# Two helices on an excisionase-family protein: a residue-by-residue talk

Our target is an excisionase family protein from Halieaceae, possibly one domain of a longer chain. Proteins of this family are typically small DNA-binding proteins.

The target's sequence: MNDPRDYSVPLPKWIRGKKLTELTGFRLDAQKHKRVQGVWLEGVHWVKAPDGNIMYNWRAIDEWTESGYH

The binder is a 93-residue minibinder, and this is its starting sequence: SNLSKASKKAQENYNRLSRFVSQRDKIVSEFKEKGTLSKISIMIITAAIKVIPKYIRKLEKSKDKKLKKKVKKNKKEYKKVIRTFKRLLRKAQ

The predicted pose of the binder on its target:
Amino acid sequence: MNDPRDYSVPLPKWIRGKKLTELTGFRLDAQKHKRVQGVWLEGVHWVKAPDGNIMYNWRAIDEWTESGYH
Amino acid sequence: SNLSKASKKAQENYNRLSRFVSQRDKIVSEFKEKGTLSKISIMIITAAIKVIPKYIRKLEKSKDKKLKKKVKKNKKEYKKVIRTFKRLLRKAQ
Repeated sequence: MNDPRDYSVPLPKWIRGKKLTELTGFRLDAQKHKRVQGVWLEGVHWVKAPDGNIMYNWRAIDEWTESGYH
Repeated sequence: SNLSKASKKAQENYNRLSRFVSQRDKIVSEFKEKGTLSKISIMIITAAIKVIPKYIRKLEKSKDKKLKKKVKKNKKEYKKVIRTFKRLLRKAQ
């Protein structure tokens, strides 16, 4: 999956922070800030995977962006 | 250092708990005004019910004595947030 806009290969629900930056422009430090301040909800916008990596639900983050919810 | 890292983690969990308390007030006001809850409010409520107990437990086990004490003082309020959210979820369904 090399191009996130390739509609013949669907994006997975959960993506890593680098891919989220590619899709949304949120830099890694901005992503971390939203996690640690609780702006993005654990279990909804992000999870800590079993291997310790942070994974993001990009559709939930898009909904957050559109809602203006704080 | 390990202590500084533990304090940063405790602060993160405390910030998340504090935000849920503030969100409870906003969501209660939404329900009083509209008689229902938005999709986003239901999402917040559902997440809060699952993670608030975890954040409380992590803070109670934290090496940060200051935040551990604050969580102990505020534990009744956090439990009230969970009860309020459960009640709203039942009323909205």

Structures and binding outcomes alike are computed here, so experiments could tell a different story.

## The site

Picture the target's surface as a loop-rich stretch from R35 to V44, with W46 on a strand beside it and A60 and E63 on a helix nearby. It offers greasy side chains (V36, L41, V44, W46), exposed backbone, and charges of both signs: R35 and K48 are positive, E42 and E63 negative.

Two binder helices cover it. On helix 1, E12 packs against the target's V36, F20 against L41, and R16 and R19 hydrogen-bond to the backbone of R35 and Q37. On helix 2, I40, M43, I44 and A47 supply mostly greasy contacts, K39 pairs with the target's E63, and K54 and Y55 both hold E42. That design is our first current lead.

## The E42 contact and the middle of helix 1

Step 1 makes two substitutions on helix 2, K54Y and Y55K, which swap neighboring residues. K54Y with Y55K vs. the current lead, predicted binding: a large advantage to the current lead, which stays. In the lead, K54 forms a salt bridge with the target's E42, while Y55 hydrogen-bonds to it and packs on it. The swapped pair yields no trustworthy modelled complex, so there are no new contacts to read. Probably a lysine and a tyrosine are each needed in their own place, though the pair can't say which move hurts more.

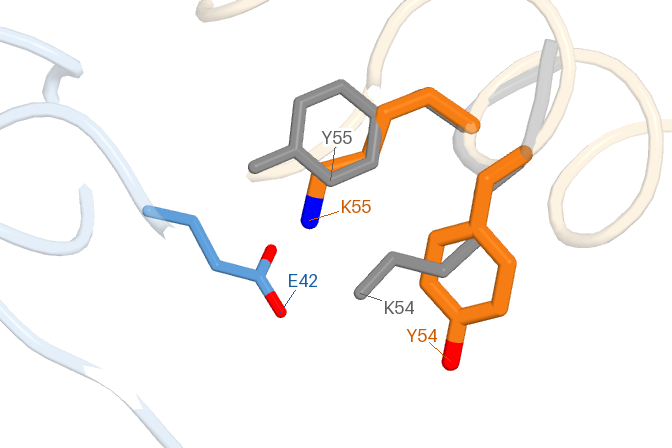
Close-up of K54Y and Y55K laid onto the earlier design's pose, with the old side chains in gray, the new ones in orange and the target's E42 in blue. Each close-up shows one of several predicted models, with close polar atoms joined by dashes; some don't hold up in repeat predictions, and the text doesn't count them.

Step 2 turns to helix 1 with E12D and R16Y. The double variant has been modelled against the current lead, and its predicted binding is judged much worse; the lead is unchanged. Before, E12 packs on the target's V36, and R16 reaches the backbone of R35 while lying against W46. Afterward the model can't place the binder with confidence. Aspartate is shorter than glutamate, and tyrosine is more rigid than arginine; either change could plausibly cost contact, and they are not separated here.

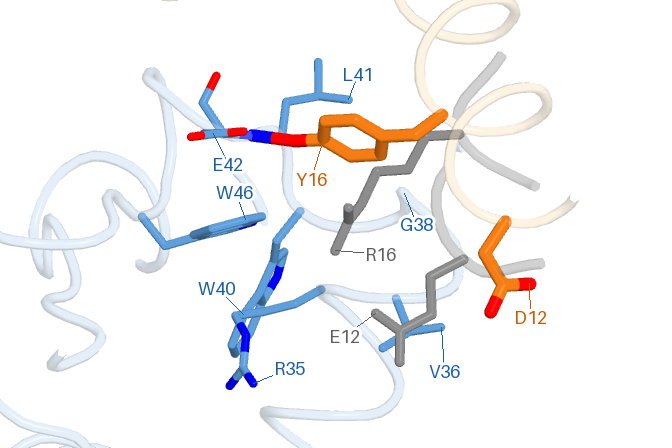
Close-up of E12D and R16Y, with the target's R35, V36, G38, W40, L41, E42 and W46 drawn.

## The greasy patch at L41 and V44

Step 3 brings Q23I on helix 1 and I44L on helix 2. Judged against the current lead, this variant's predicted hold on the target is looser, so we don't carry it forward. Q23 only grazes the target's H70, and I23 only grazes Y69. I44 packs on L41, whereas L44 packs on V44 in a shifted pose. R19 picks up L41 but loses its hydrogen bond to the backbone of Q37. That lost polar contact may be part of the cost; the pair doesn't tell us which substitution is responsible.

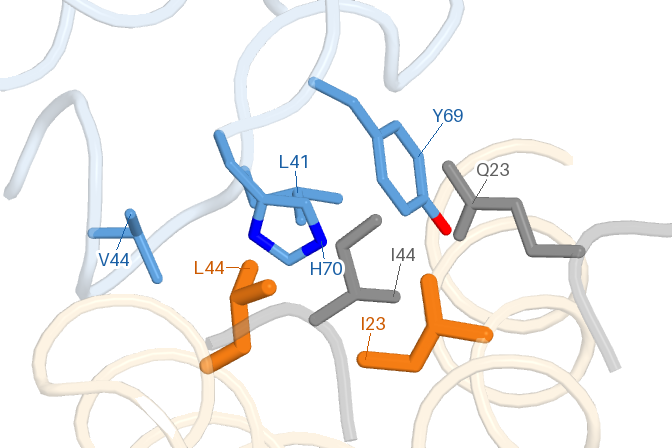
Close-up of Q23I and I44L, with the target's L41, V44, Y69 and H70 drawn.

Step 4 returns to helix 1 with R16W and R19I. Honestly, this double mutant looks like a big step backward in the predictions, and the current lead stands. Both arginines had been hydrogen-bonding to target backbone, R16 at R35 and R19 at Q37, and R19 also packed on G38 and V39. No reliable pose emerges for the variant. One likely factor is that isoleucine's side chain cannot hydrogen-bond at all, but the tryptophan arrives with it, so the blame stays shared.

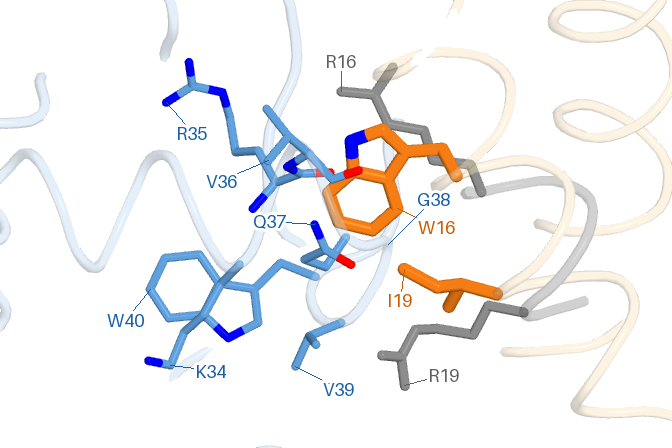
Close-up of R16W and R19I laid onto the earlier design's pose, with the target's K34, R35, V36, Q37, G38, V39 and W40 drawn.

Step 5 combines Q23N with A47G. Once these are introduced, the binder becomes, by prediction, a weaker binder, and the lead remains as it was. N23 touches the target's L41 and Y69 only lightly, much as Q23 did H70. At 47, alanine packs on L41, while glycine has no lasting contact. F20 gains V44, but R19 loses the Q37 backbone. Glycine's missing side chain may account for some of the loss, with the usual caution about a pair.

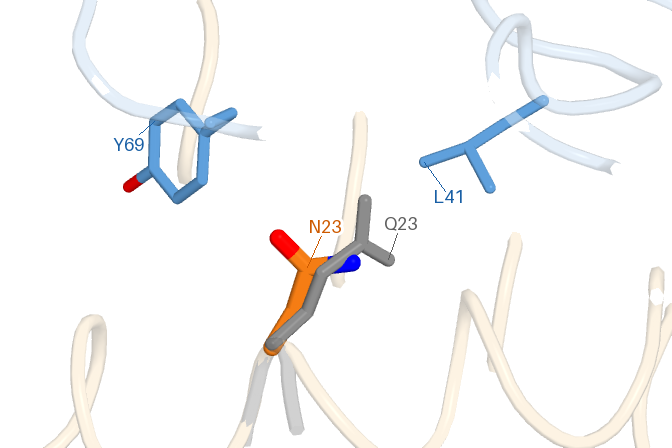
Close-up of Q23N, with the old binder laid onto the new pose and the target's L41 and Y69 drawn.

## Charge, bulk and polarity across both helices

Step 6 is a single substitution, K54R. In its presence, predicted binding to the target appears unaffected, and we keep the current lead. K54 forms a salt bridge with the target's E42, and so does R54. The natural inference is that this spot asks for a positive charge and is not fussy about which residue carries it.

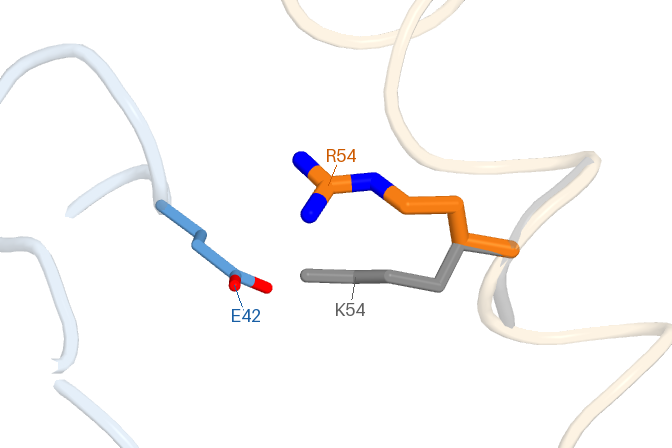
Close-up of K54R, with the target's E42 drawn.

Step 7 is A48M on helix 2. A48M vs. the current lead, predicted binding: advantage to the current lead, which we retain. A48 makes no steady contact; M48 brushes L41, E42 and V44 without settling on any of them. The pose moves, I44 gains V44 and A47 gains G43, but M43 loses V44 and I40 loses Y69. Perhaps the longer side chain takes up room without earning a firm contact.

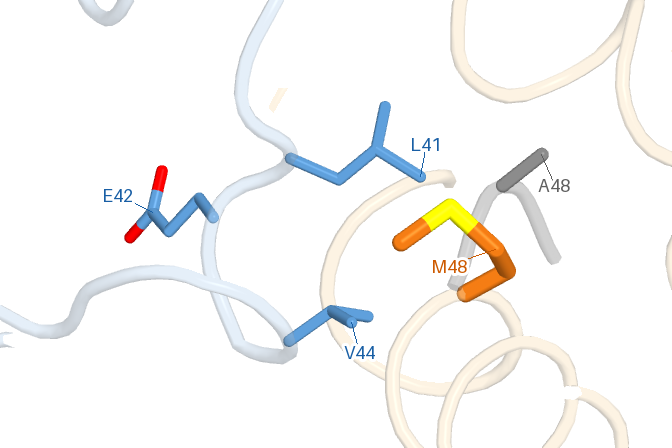
Close-up of A48M, with the target's L41, E42 and V44 drawn.

Step 8 is E12Q on helix 1. The variant has been modelled against the current lead, and its predicted binding is judged equivalent, so the lead does not change. Both residues pack on the target's V36. They are close in size and differ in charge, which suggests that the charge adds little here.

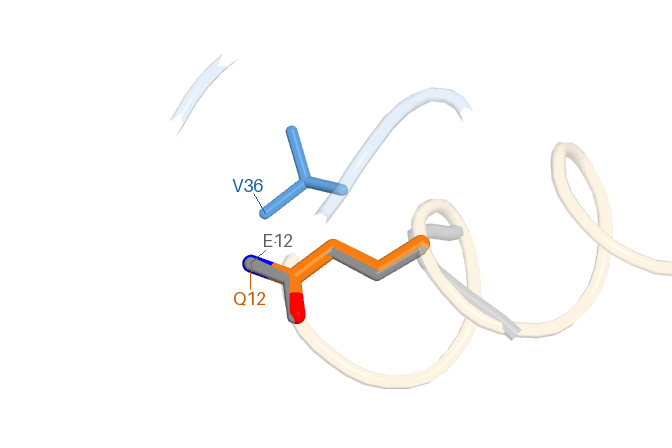
Close-up of E12Q, with the target's V36 drawn.

Step 9 is Y55W, on its own this time. Judged against the current lead, its predicted hold on the target is far looser, and it is dropped. Y55 both hydrogen-bonds to and packs on the target's E42; with W55 the model finds no dependable arrangement. Tryptophan is aromatic too, but it is larger and lacks tyrosine's hydroxyl, so aromaticity alone is probably not enough.

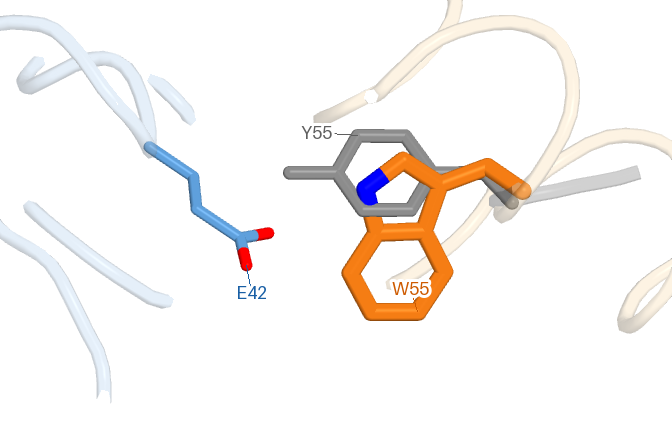
Close-up of Y55W, with the target's E42 drawn.

Step 10 pairs N15K on helix 1 with M43F on helix 2. Honestly, this double mutant looks like a wash in the predictions, and the lead stays put. K15 gains a hydrogen bond to the target's Q37 and packs on it, where N15 had only skimmed V36 and Q37. F43 keeps M43's packing on V44. Meanwhile the pose shifts, and R19 loses the Q37 backbone while I40 loses Y69. Gains and losses may simply offset each other.

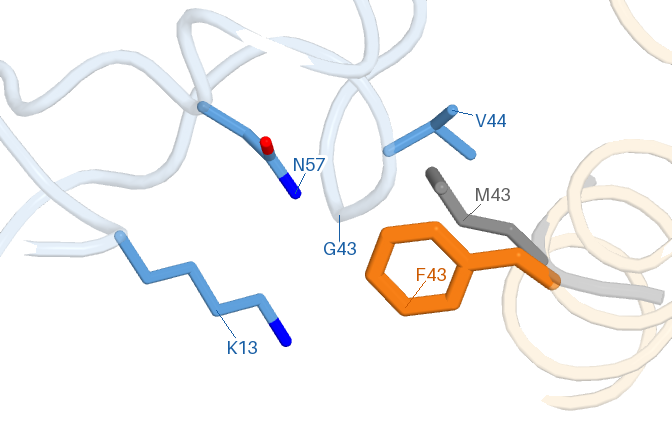
Close-up of M43F, with the old binder laid onto the new pose and the target's K13, G43, V44 and N57 drawn.

Step 11 pairs R16F with K39L. Once they are introduced, the binder becomes, by prediction, a much weaker binder, and we stay with the lead. R16 had its hydrogen bond to the backbone of R35 and its packing on W46; K39 had its salt bridge with E63. The variant gives no pose worth interpreting. Both new side chains are nonpolar and can replace neither polar contact, a reasonable explanation that still doesn't divide the damage.

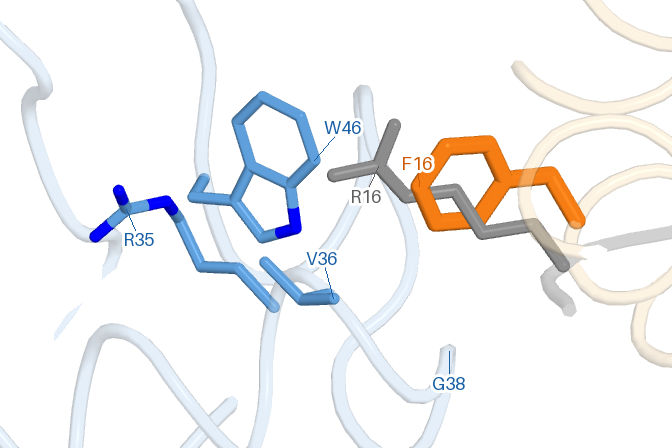
Close-up of R16F, with the target's R35, V36, G38 and W46 drawn.

## Y69 and the far end of helix 1

Step 12 is K26R. In its presence, predicted binding to the target appears strongly enhanced, and K26R becomes the current lead. K26 has no steady contact, while R26 packs on the target's Y69. Around it, N15 packs on Q37, Q23 on L41 and I40 on E63; M43 gives up V44 and A47 gives up L41. K9 also no longer sits near the like-charged K48. Arginine's flat, charged end suits an aromatic ring, which may help, although so many contacts move that it is unlikely to be the whole story.

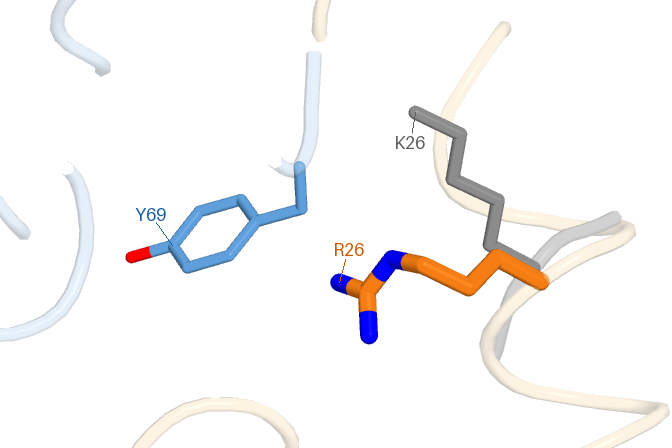
Close-up of K26R, with the old binder laid onto the new pose and the target's Y69 drawn.

## The exposed backbone beside R35

Step 13 builds on that lead with R16Q and R19Q. R16Q with R19Q vs. the current lead, predicted binding: advantage to the variant, which takes over as the lead. R16 had been reaching the backbone of R35 while sitting close to that residue's like charge. Q16 hydrogen-bonds to the backbone of R35, W40 and E42, though it gives up W46. Q19 still packs on G38 but not V39. An uncharged polar side chain plausibly suits this spot by avoiding the repulsion; how much Q19 contributes is unknown.

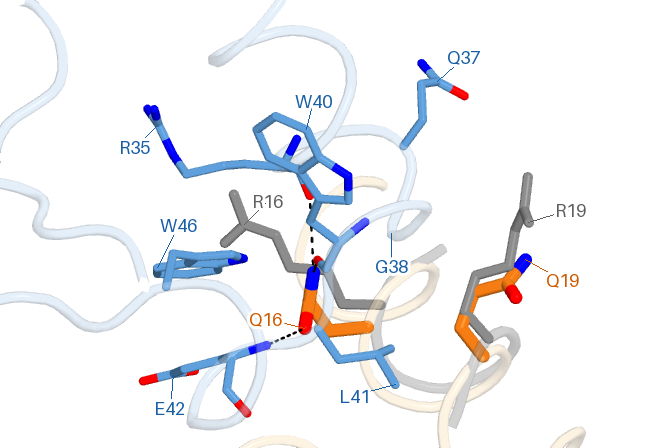
Close-up of R16Q and R19Q, with the target's R35, Q37, G38, W40, L41, E42 and W46 drawn.

Step 14 tests Q16W alone. The variant has been modelled against the current lead, and its predicted binding is judged much worse, so Q16 stays. W16 keeps the hydrogen bond to the backbone of R35 and packs on W46, but the ones to W40 and E42 are gone, and Y55 no longer packs on E42. Aromatic packing apparently doesn't repay the lost polar contacts.

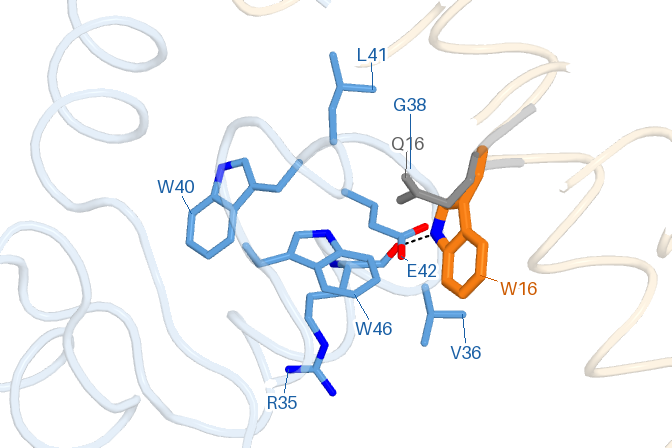
Close-up of Q16W, with the target's R35, V36, G38, W40, L41, E42 and W46 drawn.

## Helix 2 over the loop

Step 15 puts A48M into the new background. Judged against the current lead, its predicted hold on the target is looser, and the lead is kept. M48 again only grazes L41, E42 and V44, this time with no other notable change. The contacts alone don't explain the loss; unrewarded bulk remains a guess.

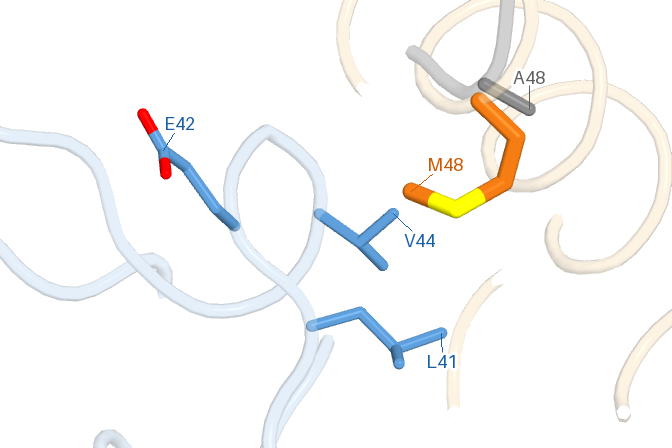
Close-up of A48M, with the target's L41, E42 and V44 drawn.

Step 16 is V51A. Honestly, this mutant looks like a wash in the predictions, and V51 stays in the lead. V51 packs on the target's E42; A51 reaches nothing steadily, and F20 loses V44. Those contacts probably contribute little.

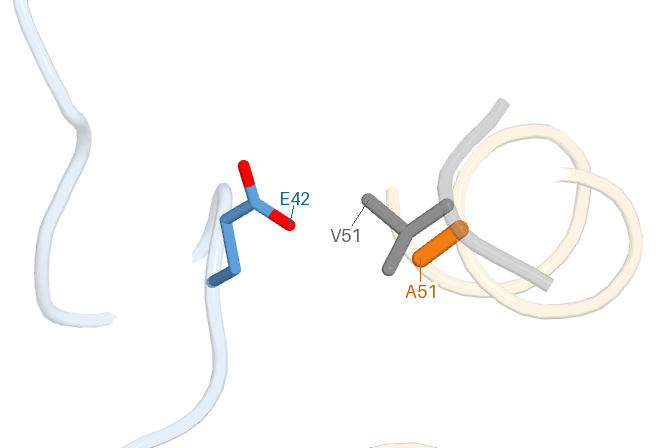
Close-up of V51A, with the target's E42 drawn.

## The whole interface

The overall best design is therefore the start plus K26R, R16Q and R19Q, predicted to bind far better than the start: SNLSKASKKAQENYNQLSQFVSQRDRIVSEFKEKGTLSKISIMIITAAIKVIPKYIRKLEKSKDKKLKKKVKKNKKEYKKVIRTFKRLLRKAQ

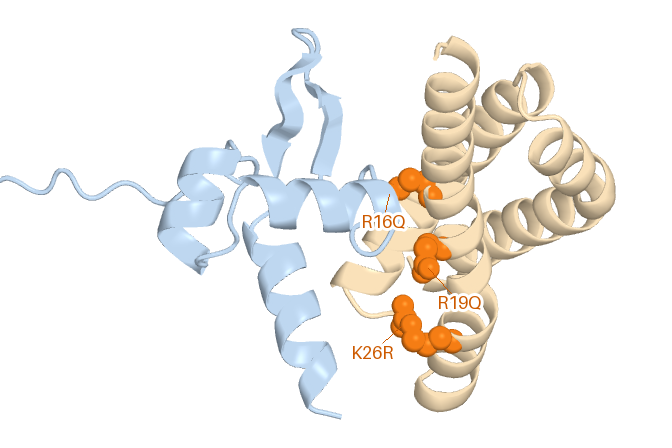
The whole final complex, with the target in pale blue, the binder in pale orange and the side chains that differ from the start as orange spheres.

## What this target wants from a binder

The predictions favor a flexible, uncharged polar residue at 16, where glutamine reaches the backbone of the target's R35, W40 and E42. Avoid aromatics there: every one tried does badly, and tryptophan does so even alone. Glutamine at 19 is only known to work alongside Q16.

At the target's E42, they favor a positive charge at 54, lysine or arginine, and tyrosine at 55, not tryptophan. At 26 they favor arginine over lysine, though its contact with Y69 is not among the main ones in the final model.

Over L41 and V44, F20, M43 and I44 provide greasy cover. Keep 48 small, since methionine loses in two backgrounds. Position 12 accepts glutamate or glutamine against V36, and 51 tolerates valine or alanine. Leucine at 44, glycine at 47 and leucine at 39 appear only in losing pairs, so treat those as cautions, not rules.